Fitting a minibinder to a strand edge of KdsC

The edge of a β-sheet offers backbone hydrogen bonds to any strand that can line up beside it, but the incoming side chains must also suit their surroundings. At this site on 3-deoxy-D-manno-octulosonate 8-phosphate phosphatase KdsC, from Veillonellaceae, those surroundings mix nonpolar patches with charged groups that are costly to take out of water.

Target sequence: MRGSRSIKAFFFDVDGTLTSGTLILGTEGEAYKIFHAQDGMALGLAHRMGYITGFITGRTSDIVRVRAEELKVDVLLMGVKNKVQAVAAALEKYRLCWEEVAFMGDDLNDLPLFDKVGIAGSPSNGAPENLKKAEFVSRRAGGSGAAREFIEEILKEQGRWDEAVASFYSEMQEAPARQ

Starting minibinder, 71 residues: RPLSESFREAAREAERRIDDIARKGERAAVSIGYKLDNGAEVIFFMRGDADALRDELDDITRFARALQAIQ

Structure prediction before any mutation:
């Protein structure tokens, strides 16, 4: 991928990217979301390696808030109609430029971000417009490891994936009091 | 530009949490979530000791005015 060496931040749409796009609704709003464990591992590794991570969704969701907190993402942007504006504000805080951002999104409302970011990615089952425009198309579907593959491939191209894995092994072997 | 009431409430809650962390001498996680005028929600997740968390909150406060102006 062109530009992968400059990436310092990973941003993801949620529904259709971190999930399959299935909405499980009850009478009081969303009832459940199904996330993939390998996506969670990759987001956690990105966090440990010092990348900025964030979720961007057009929906307001307490379930997404729980997942973001669990994975130690840096920023969660919910209820967003203009994703470019919202991400631009976050990038100002972290002093990042657009070329340093990798973004994965599966549907039409993500396309304006595809025009701005350093690397645009799509799950294998993204909308045709996203698939055509993405620099990276995952072999995996949304909610089935697409985000994991995106993070993993970029870290490998930066030569940092083995280091990320090694840091995880080190943490697994340590007692909690080792801080 | 004036900070929204949503932001001011969130900042006060974060400050109370950071003060508690300072008294205990701990490293901890603190979040600050607030709404923009256009209805979007922004949540920052901060981690560190009390000094680091105060610095981060100050940085977020400065950019909250910029986020408000973009709307």
């Amino acid at each position: 991928m062109r530009g992968s060496r400059s990436i310092k931040a990973f941003f993801f749409d949620v529904d259709g990217t971190l999930t399959s796009g299935t909405l499980i609704l009850g009478t009081e709003g969303e009832a459940y979301k199904i996330f993939h464990a390998q996506d969670g591992m990759a987001l956690g590794l990105a966090h440990r390696m010092g990348y900025i991570t964030g979720f961007i969704t057009g929906r307001t969701s307490d379930i997404v808030r729980v997942r973001a907190e669990e994975l130690k993402v840096d920023v969660l942007l919910m209820g967003v109609k203009n994703k470019v504006q919202a991400v631009a504000a976050a990038l100002e805080k972290y002093r990042l430029c657009w070329e340093e951002v990798a973004f994965m999104g599966d549907d039409l409302n993500d396309l304006p971000l595809f025009d701005k970011v350093g690397i645009a990615g799509s799950p294998s089952n993204g909308a045709p417009e996203n698939l055509k425009k993405a620099e990276f198309v995952s072999r995996r579907a949304g909610g089935s490891g697409a985000a994991r593959e995106f993070i993993e491939e970029i870290l490998k191209e930066q030569g940092r994936w083995d280091e990320a894995v090694a840091s995880f092994y080190s943490e697994m072997q340590e007692a909690p009091a080792r801080q | 530009r004036p900070l929204s009431e949503s932001f001011r409430e969130a900042a006060r809650e974060a400050e109370r949490r950071i003060d508690d962390i300072a008294r205990k001498g701990e490293r901890a996680a603190v979040s600050i979530g607030y709404k923009l005028d256009n209805g979007a929600e922004v949540i920052f997740f901060m981690r560190g000791d009390a000094d680091a968390l105060r610095d981060e909150l100050d940085d977020i406060t400065r950019f909250a005015r910029a986020l408000q102006a973009i709307q």

All structures and binding outcomes here were predicted by computer, and none was measured. At the start, the binder's second strand paired with the backbone of target Asp74, Leu76 and Met78, while its second helix lay against target Ala89 and Lys93. Each variant was compared with the reference, the best design up to that point, and only improvements were carried forward.

With leucine in place of binder Ile60, the variant was predicted to perform on par with the reference. On the second helix, isoleucine had rested against target Lys93, which leucine only grazed. Elsewhere, a salt bridge to target Arg95 gave way to one with target Asp74.

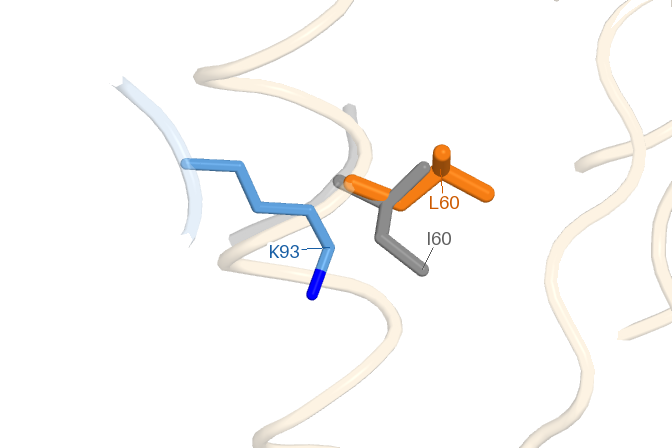
Leucine (orange) in place of binder Ile60 (gray), with target Lys93 in blue. Only one of the repeated predictions is pictured each time, with dashes for its possible hydrogen bonds; some don't hold up in repeat predictions, and the text doesn't count them.

The variant with lysine in place of binder Ala40 was expected to bind more weakly. Alanine, on the second strand, had touched target Val80, while the lysine variant could not be placed reliably. A long, charged side chain may be a poor neighbour for that valine.

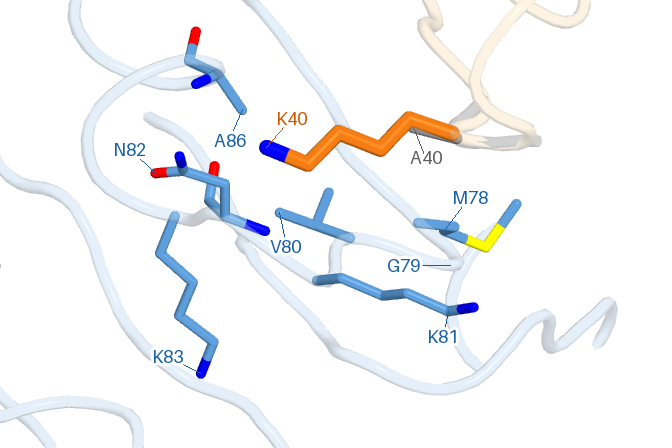
Lysine in place of binder Ala40, laid onto the earlier design's pose, with target Met78 through Lys83 and Ala86.

Given aspartate in place of binder Glu41, predicted binding stayed level. This strand residue kept its packing and backbone hydrogen bond with target Met78, but the shorter acid lost the salt bridge to target Arg65, suggesting that the bridge was dispensable.

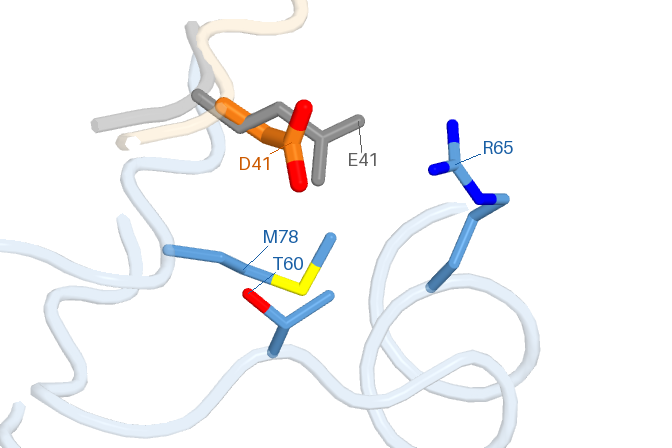
Aspartate in place of binder Glu41, with target Thr60, Arg65 and Met78.

Farther along the strand, glutamate in place of binder Ile43 matched the reference in the predictions. It retained isoleucine's packing and backbone bond with target Leu76 and added a salt bridge to target Arg65. The cost of partly burying a charge, or a bridge lost at target Arg95, may have cancelled any benefit.

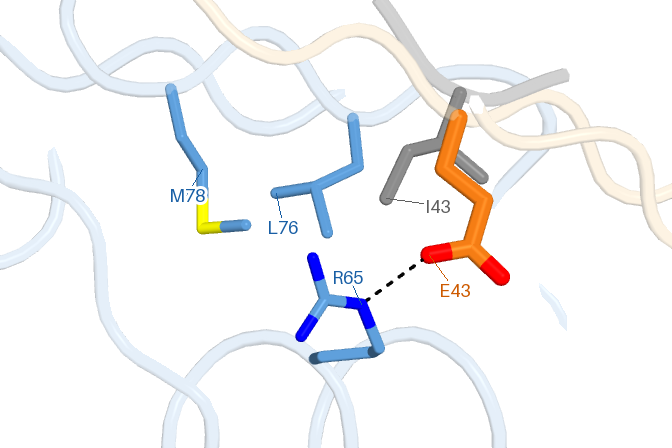
Glutamate in place of binder Ile43, with target Arg65, Leu76 and Met78.

The variant with proline in place of binder Glu41 was predicted to bind less well, and no dependable arrangement of the complex emerged. Glutamate had paired its backbone with target Met78. Proline lacks an amide hydrogen and restricts the backbone, so it plausibly disrupted that pairing.

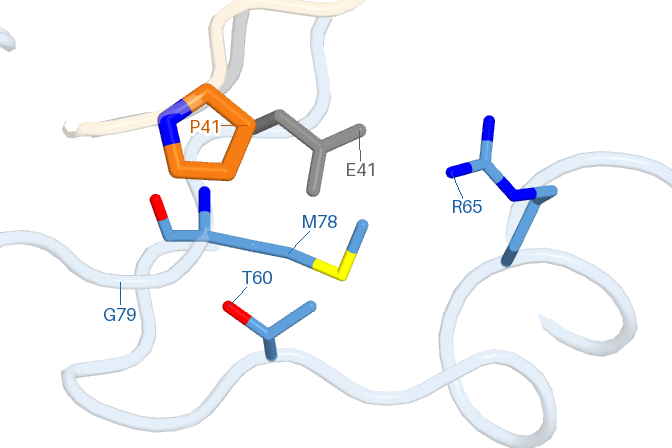
Proline in place of binder Glu41, with target Thr60, Arg65, Met78 and Gly79.

With leucine in place of binder Ile43, computed binding rose sharply, and this variant became the reference. Leucine preserved the packing and backbone bond with target Leu76 and also reached target Glu69. Branching farther from the backbone may have let it fit between that leucine and the glutamate's carbon stem. Other contacts shifted too: binder Glu41 met target Thr60, while binder Ala40 eased away from target Val80.

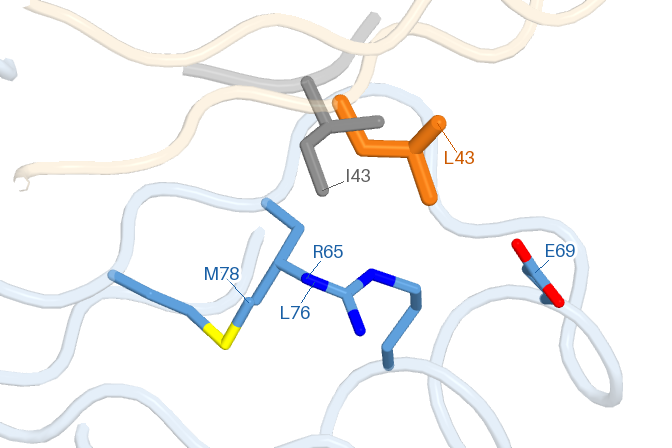
Leucine in place of binder Ile43, with target Arg65, Glu69, Leu76 and Met78.

Isoleucine in place of binder Val42 was predicted to perform far worse than the reference. Valine had sat against target Leu77, within the paired stretch of strand. The variant's position on the target was uncertain, so it is only an inference that the extra carbon had no room.

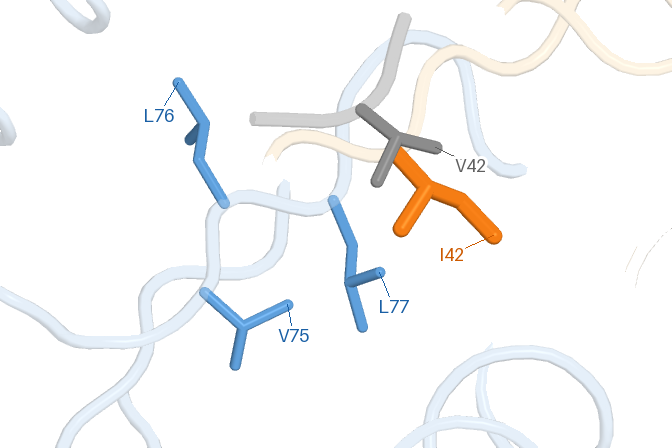
Isoleucine in place of binder Val42, with target Val75, Leu76 and Leu77.

The variant with isoleucine in place of binder Ala40 was expected to bind far better and became the reference, with Leu43 retained. Alanine had only skimmed target Met78, Gly79 and Val80, whereas isoleucine settled against the valine, a likely hydrophobic match. The binder's far end also engaged, with its Ile70 meeting target Ala86 and its Gln71 hydrogen bonding to the backbone of target Gly79 and Lys81.

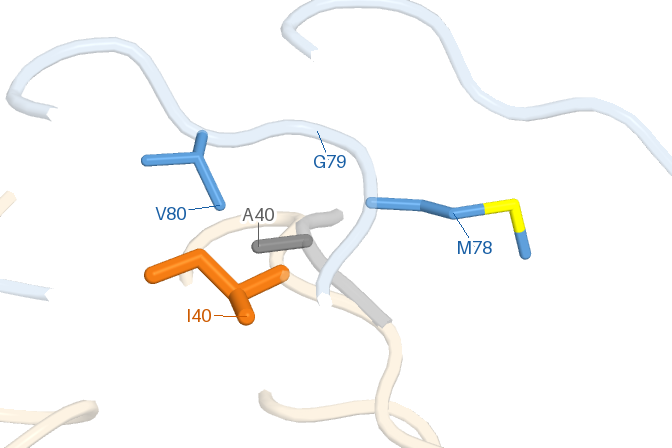
Isoleucine in place of binder Ala40, with target Met78, Gly79 and Val80.

Given glutamate in place of binder Asp59, modelled binding held steady. From the second helix, aspartate had leaned on target Lys93 and formed a salt bridge with target Arg95. Glutamate lost the bridge and barely reached the lysine, so neither contact seemed essential.

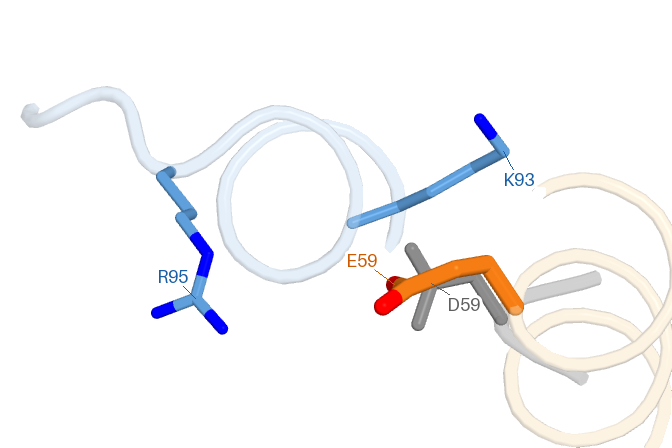
Glutamate in place of binder Asp59, with target Lys93 and Arg95.

Glutamine in place of binder Ile40 fared far worse than the reference in the predictions. It still touched target Val80 and added Gly79, but binder Phe63, Ile70 and Gln71 lost contacts with target Lys93, Ala86 and Gly79, respectively. A polar amide beside the valine may have unsettled the seating of the binder's helix.

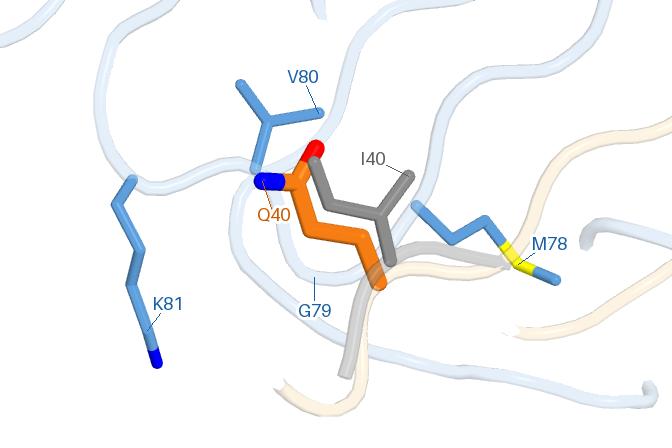
Glutamine in place of binder Ile40, with target Met78 through Lys81.

The variant with glutamine in place of binder Ile70 was predicted to bind about equally well. At the end of the second helix, isoleucine had rested on target Gln85 and Ala86. Glutamine stayed against the former and hydrogen bonded to the backbone of both, apparently an even trade.

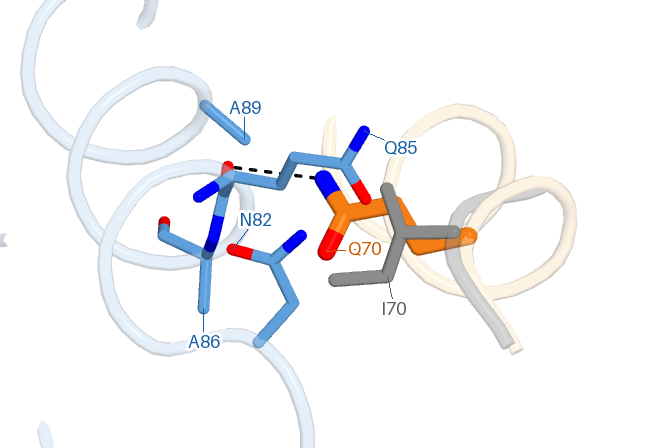
Glutamine in place of binder Ile70, with target Asn82, Gln85, Ala86 and Ala89.

With phenylalanine in place of binder Leu43, computed binding stayed level. The ring kept leucine's contacts with target Glu69 and Leu76 and reached target Arg65, which lost its salt bridge to binder Glu41. There seemed to be room for a larger nonpolar group but no net reward for it.

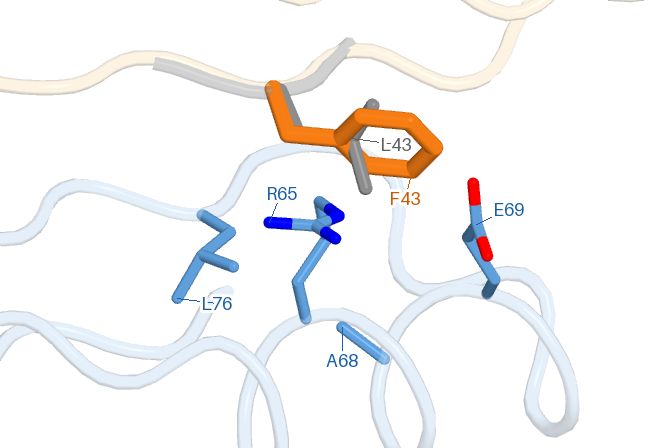
Phenylalanine in place of binder Leu43, with target Arg65, Ala68, Glu69 and Leu76.

Valine in place of binder Phe44 was predicted to outperform the reference, and the edit was carried forward with Ile40 and Leu43. The ring had lain against target Val75 and Lys93, which valine hardly touched. Meanwhile, binder Phe45 gained packing against target Asp74, and binder Leu67 against target Ala89. Less bulk may have let these residues settle, and valine's preference for strands may also have helped.

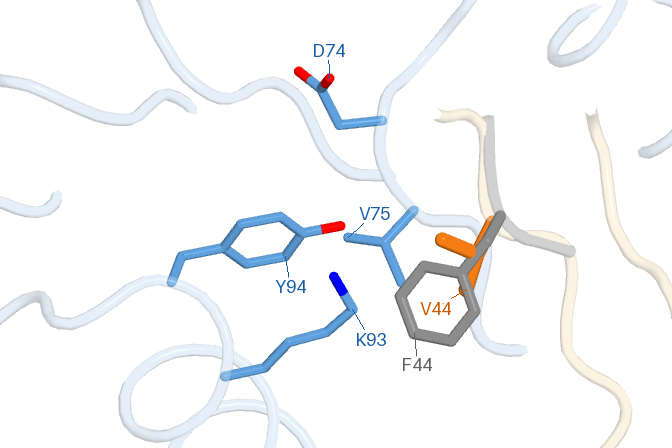
Valine in place of binder Phe44, with target Asp74, Val75, Lys93 and Tyr94.

The variant with serine in place of binder Ile40 was expected to bind more weakly. In this reference, isoleucine only brushed target Met78, Gly79 and Val80. Serine added a hydrogen bond to that glycine's backbone, which apparently did not make up for the missing nonpolar bulk.

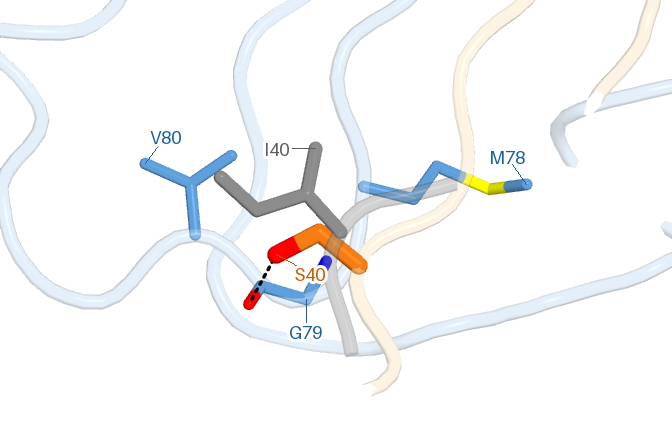
Serine in place of binder Ile40, with target Met78, Gly79 and Val80.

Given proline in place of binder Ile40, predicted binding dropped. Both residues made only glancing contact with target Met78 through Val80, so those contacts do not explain the result. Proline may have distorted the strand, since neighbouring binder Glu41 lost touch with target Thr60.

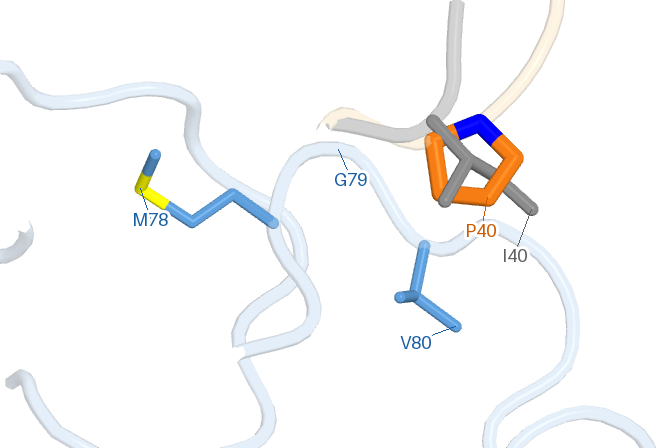
Proline in place of binder Ile40, with target Met78, Gly79 and Val80.

Glutamate in place of binder Ile40 was computed to perform far worse than the reference. It pressed closer than isoleucine to target Gly79 and Val80 and hydrogen bonded to the backbone of target Lys81. However, binder Leu67 and Ile70 came away from target Leu77 and Ala86, respectively. As with glutamine, a long polar side chain seemed to gain local contacts at the helix's expense.

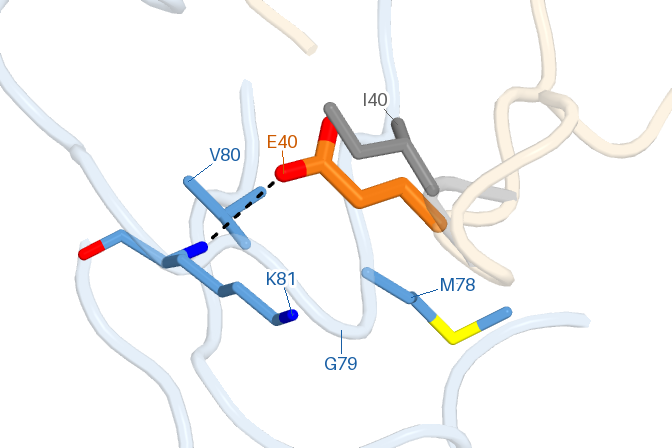
Glutamate in place of binder Ile40, with target Met78 through Lys81.

The variant with leucine in place of binder Ile70 was predicted to bind about as well as the reference. Both side chains lay against target Gln85 and Ala86, suggesting that branching mattered little at this end of the helix.

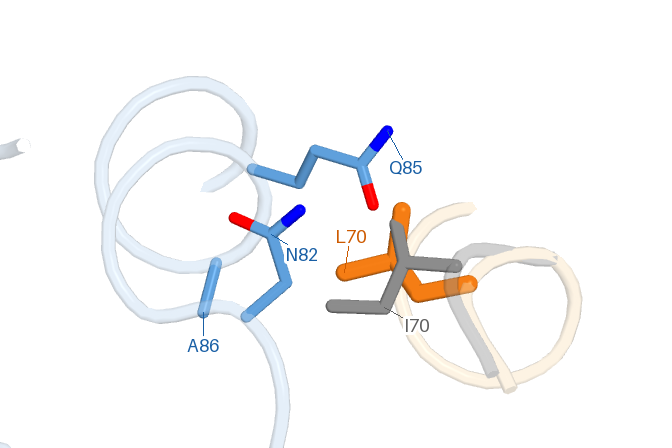
Leucine in place of binder Ile70, with target Asn82, Gln85 and Ala86.

The best design overall combined Ile40, Leu43 and Val44, and was predicted to bind far better than the start, with a confidently modelled interface.

Final sequence: RPLSESFREAAREAERRIDDIARKGERAAVSIGYKLDNGIEVLVFMRGDADALRDELDDITRFARALQAIQ

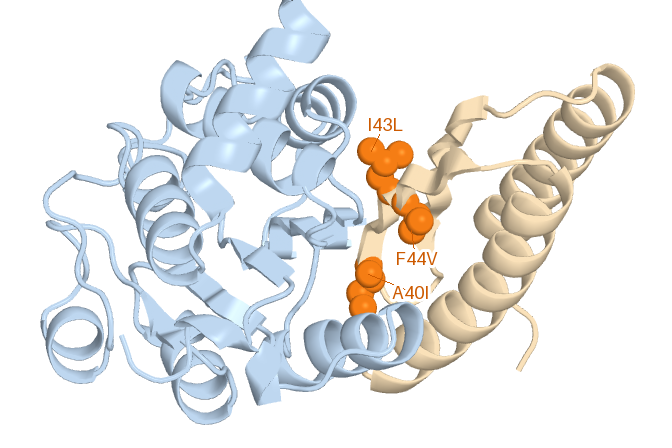
The final complex, with the target pale blue, the binder pale orange and side chains that differ from the start as orange spheres.

For this target, the predictions favor a strand whose residues 41, 43 and 45 pair with the backbone of target Met78, Leu76 and Asp74. Along that binder strand, they favor isoleucine at 40 near target Val80, valine at 42 against target Leu77, leucine or phenylalanine at 43 between target Glu69 and Leu76, and valine over phenylalanine at 44. Binder Phe63 and Leu67 covered the nonpolar surface around target Leu77 and Ala89, with binder Phe45, Arg47, Glu56 and Gln71 adding further contacts, though none of these was varied.

The predictions tolerated the edits tried at binder positions 59, 60 and 70, and either acid at 41. They argue against proline at 40 or 41, polar or charged side chains at 40, and even the small enlargement to isoleucine at 42. Overall, they favor intact strand pairing and well-fitted nonpolar side chains over an extra salt bridge or side-chain hydrogen bond.